# Side-chain replacements in a nanobody against an Alkalicoccobacillus NUDIX protein

The target was a NUDIX domain-containing protein from Alkalicoccobacillus, or possibly one domain of it. Its site comprised strands, a helix and surrounding loops, which presented both charged and aromatic side chains.

Target sequence: MSSSFRVRAGAFIIQDDAILLIKYQDESGFHYNLPGGGIHFEESLDEALKRELKEEASVDVIVGGLAFVYEYLPHLNESRYGDCPSLQFIFKCRIMDDQKPELPANPDPYQIGVVWMPLCQLSQIKLYPNLSTHLIIHAKTPKYIPYIKEQDIQ

Starting nanobody (VHH): DVQLVESGGGLVQAGGSLRLSCAASGFTFSSYIMYWGRQAPGKGREWVSGVGPKKSNTAYASSVKGRFTISRDNAKNTLYLQMNNLKPEDTALYYCARADSPSPSLSDFYWGQGTQVTVSS

Structure prediction before any mutation:
Amino acid sequence: MSSSFRVRAGAFIIQDDAILLIKYQDESGFHYNLPGGGIHFEESLDEALKRELKEEASVDVIVGGLAFVYEYLPHLNESRYGDCPSLQFIFKCRIMDDQKPELPANPDPYQIGVVWMPLCQLSQIKLYPNLSTHLIIHAKTPKYIPYIKEQDIQ
Amino acid sequence: DVQLVESGGGLVQAGGSLRLSCAASGFTFSSYIMYWGRQAPGKGREWVSGVGPKKSNTAYASSVKGRFTISRDNAKNTLYLQMNNLKPEDTALYYCARADSPSPSLSDFYWGQGTQVTVSS
Repeated sequence: MSSSFRVRAGAFIIQDDAILLIKYQDESGFHYNLPGGGIHFEESLDEALKRELKEEASVDVIVGGLAFVYEYLPHLNESRYGDCPSLQFIFKCRIMDDQKPELPANPDPYQIGVVWMPLCQLSQIKLYPNLSTHLIIHAKTPKYIPYIKEQDIQ
Repeated sequence: DVQLVESGGGLVQAGGSLRLSCAASGFTFSSYIMYWGRQAPGKGREWVSGVGPKKSNTAYASSVKGRFTISRDNAKNTLYLQMNNLKPEDTALYYCARADSPSPSLSDFYWGQGTQVTVSS
């Protein structure tokens, strides 16, 4: 049975002024996502993040505080990220024990990499959702937990 | 409402072939990346194959590459999976799925109800 609304968790992981991203290749070229995905039934947000980071980047993580919440509304962005609206809770996370992120043995479909993207390059890539400005601001001034609406990103 | 209805499963001997179909409705089928996934008894769900809006943009899990072929007929809103040289480890409930973003994790897929494939040794 389909859900008309999704809850997603995402990871905000910074090391040496670079953010951890998942790299995909589609018909128009490369694009990037924060690590994460939708929660399963009976799964907490932090359980989903730990699962997704293991599945996408082969690392164990410690889930920290909430960085921001993003509301995706497909009717406001021409369904650029699909037809299913969602709330995405983005948490600050740390990689456990000096583990190195790497492409898992069974990557998600079209996943071709796990990369450290320097923050200074973030505005120059296709990031889905287009949260580059908010990620840069939060990395430098983590004072607020903004609620980011679809109309707040371009 | 979005609806994905799988068919074509059954019992087949090892080395045999099956063709699965998925009838899609309630959305613009030709605009989505479509997937087949499966779940073996006692295992988690895994993806098997995907095909983008351009039919040449296909992907296969390593365990099925060379044996399975995904295709789509956008005029009929139908997704197919041709499964050849079936092995007992291919026994699973096979699901049609729609990706709800260009690069979703499997937890972001919209899944159908599934069709059972059983491969006897």

All structures and changes in binding were predicted computationally rather than measured. Numbering is sequential along each chain, not by an antibody scheme. Each mutant was made from and compared with the current lead, initially the starting nanobody, and only improvements were carried forward.

## CDR3 and CDR2 side chains

S103Y replaced a CDR3 serine that rested against target Asn33. The mutant was expected to bind about equally well. Tyrosine additionally reached target Arg8, Tyr128 and Pro129, but this broader contact brought no evident benefit.

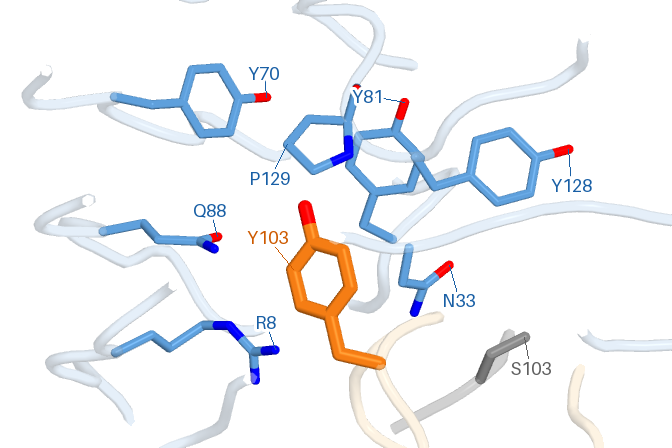
S103Y is shown with the old side chain gray, the new one orange and target residues, including Arg8, Asn33 and Tyr128, blue. Throughout, dashed lines are the polar contacts of just the one model drawn; some don't hold up in repeat predictions, and the text doesn't count them.

Y110H altered the nanobody's own Tyr110, in CDR3, which grazed the target's N-terminus and Arg6. Predicted binding was essentially unchanged. Histidine only brushed target Arg6, suggesting a peripheral position.

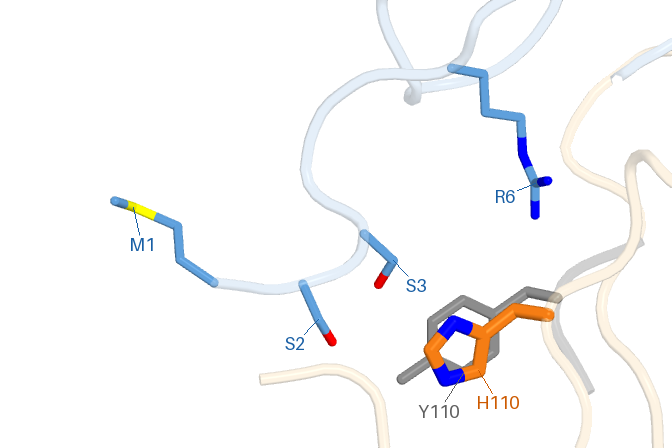
Y110H is shown with target Met1, Ser2, Ser3 and Arg6.

In CDR2, T58S removed a methyl group from a threonine in faint contact with target Tyr110. A comparable binder was expected. Serine had no persistent target contact, so the original one probably mattered little.

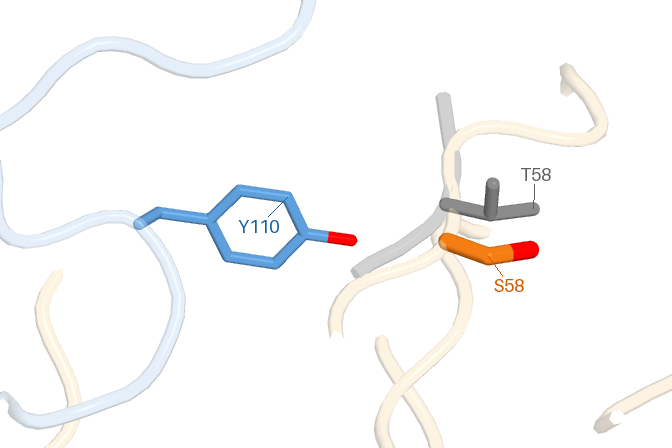
T58S is shown with target Tyr110.

K54H changed a CDR2 lysine whose backbone hydrogen-bonded to target Glu27. The mutant was expected to be neither stronger nor weaker. Its pose could not be modelled reliably, leaving no structural explanation.

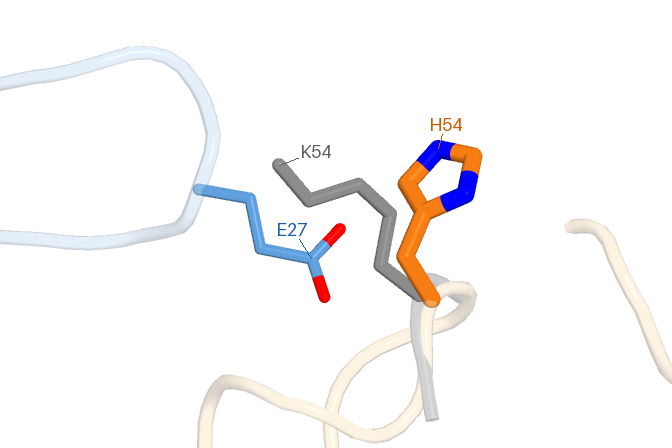
K54H is shown with target Glu27.

## Around the target's Tyr110 and Tyr81 loops

P104Y replaced a CDR3 proline that scarcely reached target Asp108. This mutant was expected to be a stronger binder and became the current lead. Tyr104 lay against target Tyr24, Pro109 and Tyr110 and hydrogen-bonded to target Asp26, while nanobody Pro102 gained a backbone hydrogen bond to target His31. The ring probably filled an underused aromatic recess, with its hydroxyl satisfied at the polar edge.

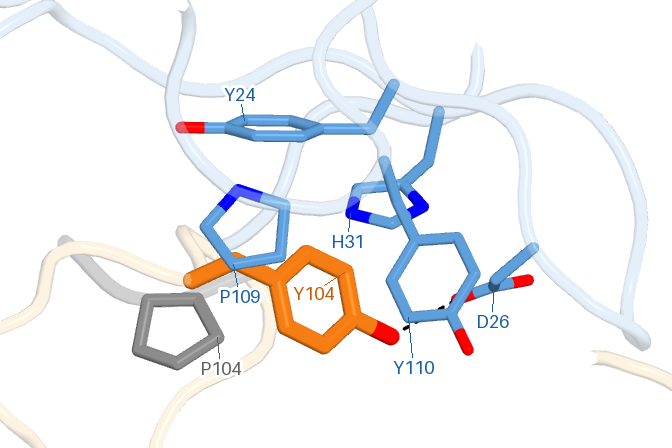
P104Y is shown with target Tyr24, Asp26, His31, Pro109 and Tyr110.

V51Y enlarged a CDR2 valine that skimmed target Tyr110. Expected binding stayed level. Although nanobody Ser107 gained hydrogen bonds to target His40 and Arg51, the new ring made no lasting target contact and may have pointed away.

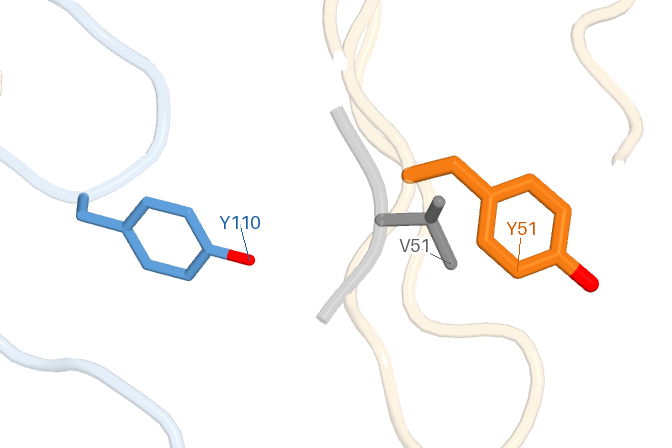
V51Y is shown with target Tyr110.

F109Q exchanged a CDR3 phenylalanine in marginal contact with target Arg6 and Pro109. The prediction was for a similar binder. Gln109 hydrogen-bonded to that arginine through its backbone, suggesting that neither side chain contributed much.

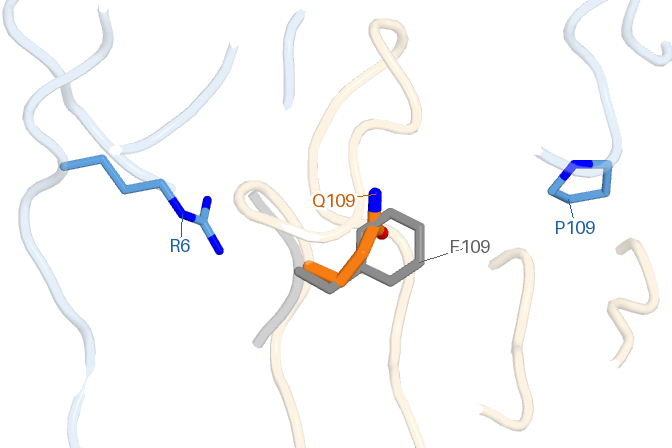
F109Q is shown with target Arg6 and Pro109.

S101G removed a CDR3 side chain that lightly touched target Arg8 and Tyr81. A stronger binder was expected, and the replacement was kept. Glycine only grazed target Tyr81 and Gly82, but nanobody Asp100 now met target Gly82 and hydrogen-bonded to the backbone of target Asp83. Glycine may have let the loops settle together, even though this brought two acidic groups close.

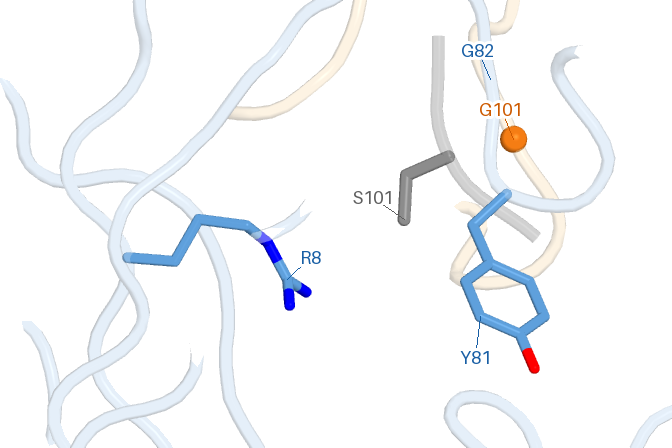
S101G is shown with target Arg8, Tyr81 and Gly82.

N57F replaced a CDR2 asparagine that, in the current lead, only brushed target Glu27 and Tyr110. The mutant was expected to be a weaker binder. Phenylalanine packed against both, but salt bridges from nanobody Arg98 to target Asp83 and from nanobody Asp108 to target Arg6 disappeared. These distant losses probably outweighed the local gain.

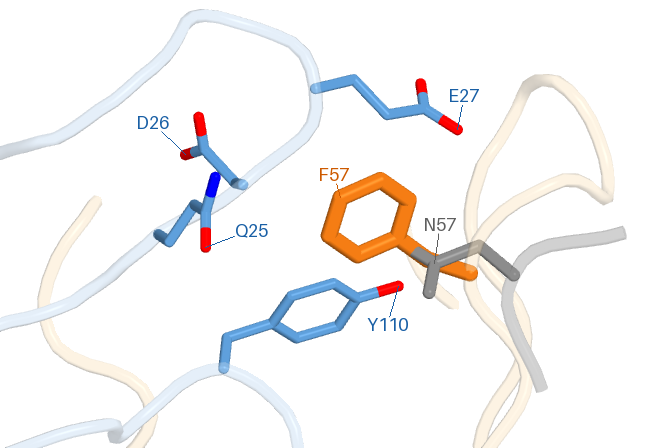
N57F is shown with target Gln25, Asp26, Glu27 and Tyr110.

## CDR3 and the target's charged residues

S105K put lysine in place of a serine hydrogen-bonded to target Glu52. Predicted binding weakened. Lysine formed a salt bridge with target Glu56 and hydrogen bonds to the backbones of target Leu34 and Gly36, but the Glu52 bond was lost, as were neighbouring CDR3 contacts with target Tyr24, His31 and His40. Accommodating the long side chain probably disturbed the loop.

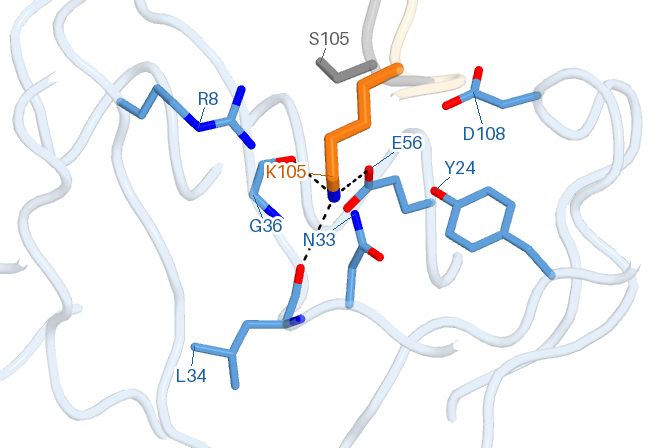
S105K is shown with target Asn33, Leu34, Gly36 and Glu56.

D100Y replaced an aspartate that formed a salt bridge with target Arg6 and hydrogen bonds to the backbones of target Asp83 and Cys84, close to Asp83's negative charge. Expected to be a stronger binder, the mutant became the current lead. Tyr100 packed against target Arg6 and Cys84, and nanobody Asn57 and Ala59 gained contacts with target Tyr110. Aromatic packing and relief of charge repulsion plausibly more than repaid the lost polar bonds.

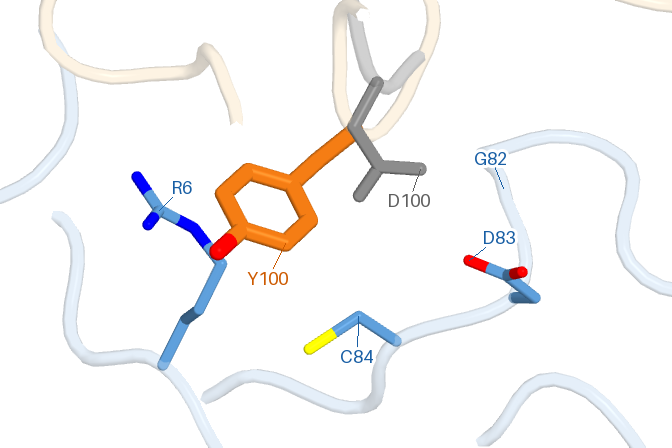
D100Y is shown with target Arg6, Gly82, Asp83 and Cys84.

S105N introduced an amide at the serine bonded to target Glu52. No appreciable change in binding was expected. Asparagine kept that bond and added others to target Glu56 and the Gly36 backbone. A compact neutral residue apparently fitted, although its extra bonds may only have offset the cost of shedding water.

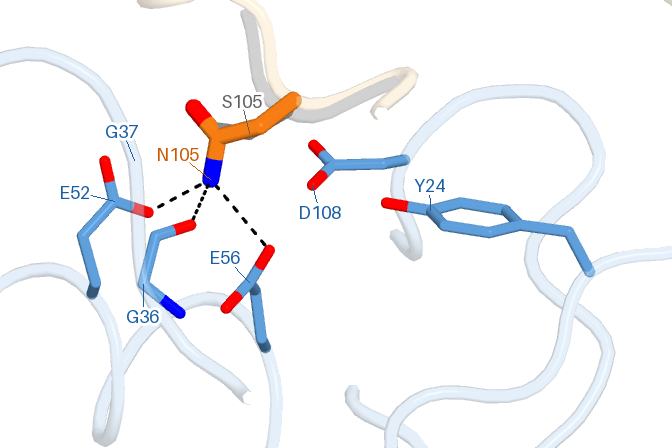
S105N is shown with target Gly36, Glu52 and Glu56.

S107I replaced a serine that hydrogen-bonded to target Glu52 and the Gly38 backbone and, through its own backbone, to target Arg6. The mutant was expected to be a far weaker binder. The pose shifted, placing isoleucine against target Tyr24 and Asn33 and breaking nanobody bonds to target His31, Asp83 and Pro107. The tight polar niche probably could not accept a branched hydrophobic group.

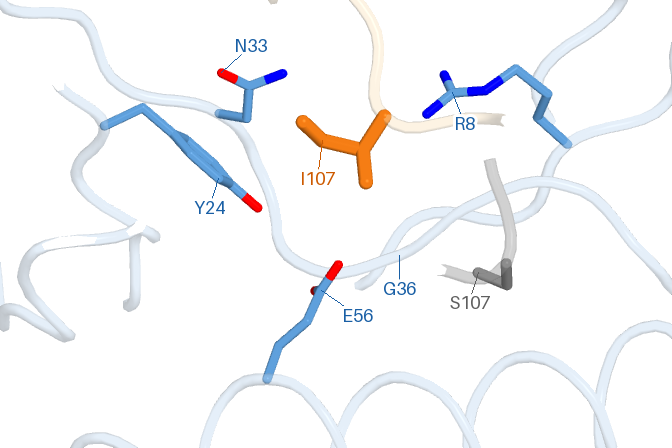
S107I is shown with target Arg8, Tyr24 and Asn33, the old binder overlaid on the new pose.

Y100P and Y104S together replaced two tyrosines, the first touching target Arg6 and Cys84, the second target Tyr24, Asp26, His31 and Tyr110. A much weaker binder was predicted. Pro100 still met target Arg6 and made a backbone hydrogen bond with target Asp83, whereas Ser104 merely grazed target Asp108. Lost aromatic packing was a likely cause, though the two effects could not be separated.

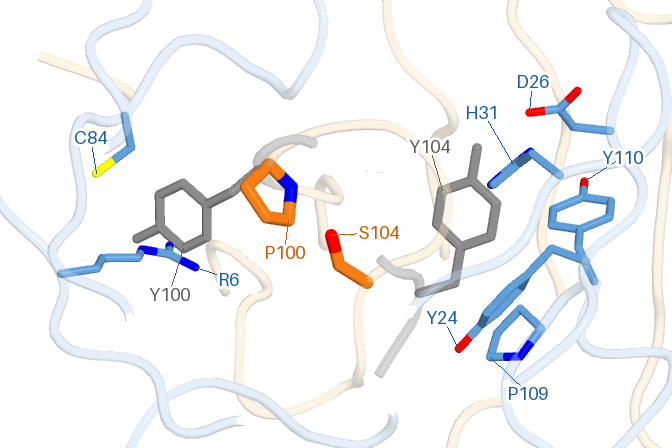
Y100P and Y104S are shown with target Arg6, Tyr24, Asp26, Cys84 and Tyr110.

## CDR1 and CDR2 beside target Tyr110

Y35S shortened a CDR1 tyrosine lying against target Pro109 and Tyr110. The mutant was expected to bind much like the current lead. Serine made no consistent target contact, but the backbones of nanobody Gly50 and Val51 gained hydrogen bonds to target Tyr110, perhaps compensating.

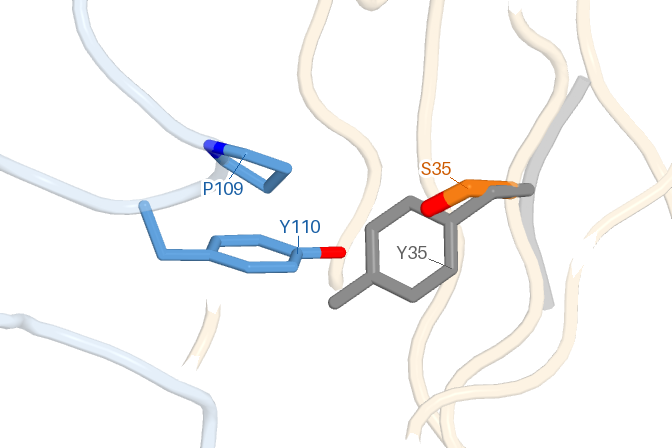
Y35S is shown with target Pro109 and Tyr110.

K55G and N57F were combined in CDR2, where Lys55 skimmed target Glu27 and Asn57 now packed against target Glu27 and Tyr110. This mutant was expected to be a stronger binder, and both replacements were kept. Phe57 spanned target Gln25, Asp26, Glu27 and Tyr110, while Gly55 remained marginal. Because N57F alone had been unfavourable, glycine may have helped the loop seat the ring. However, the current lead had also acquired Tyr100 in between, and K55G was never examined alone.

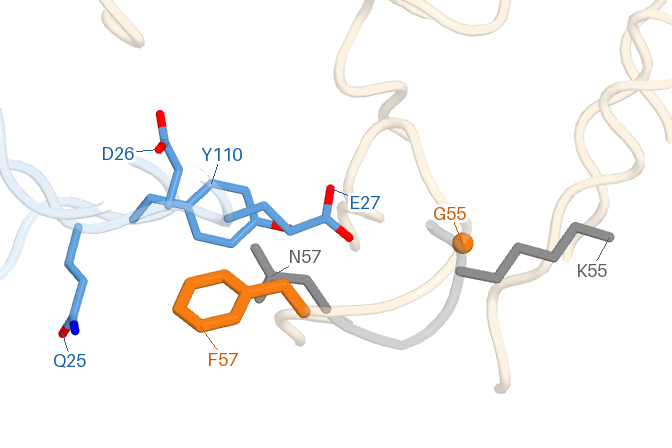
K55G and N57F are shown with target Gln25, Asp26, Glu27 and Tyr110.

## The complete interface

The best design carried K55G, N57F, D100Y, S101G and P104Y. It was expected to be a far stronger binder than the starting nanobody, and its interface was modelled with confidence.

Final sequence: DVQLVESGGGLVQAGGSLRLSCAASGFTFSSYIMYWGRQAPGKGREWVSGVGPKGSFTAYASSVKGRFTISRDNAKNTLYLQMNNLKPEDTALYYCARAYGPSYSLSDFYWGQGTQVTVSS

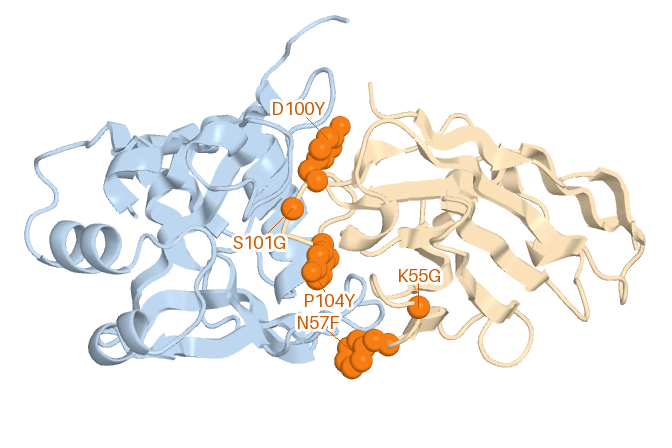
The final complex is shown with the target pale blue, the nanobody pale orange and side chains differing from the start as orange spheres.

The predictions favoured an interface carried largely by CDR3. This meant tyrosine at nanobody position 104 among target Tyr24, His31 and Tyr110, tyrosine rather than aspartate at 100 near target Asp83, and glycine at 101. Facing target Glu52, they favoured small polar residues: serine at nanobody position 107, and serine or asparagine at 105. Nanobody Asp108 and Arg98, never varied, supplied salt bridges to the target's arginines 6 and 8 and to its Asp83, respectively. In CDR2, Phe57 was favoured only in the design that also had Gly55 and Tyr100.

The predictions disfavoured hydrophobic bulk at 107, a long cationic side chain at 105 and the joint loss of the nanobody's Tyr100 and Tyr104. Added local contacts did not by themselves improve predicted binding, particularly when established interactions elsewhere were lost.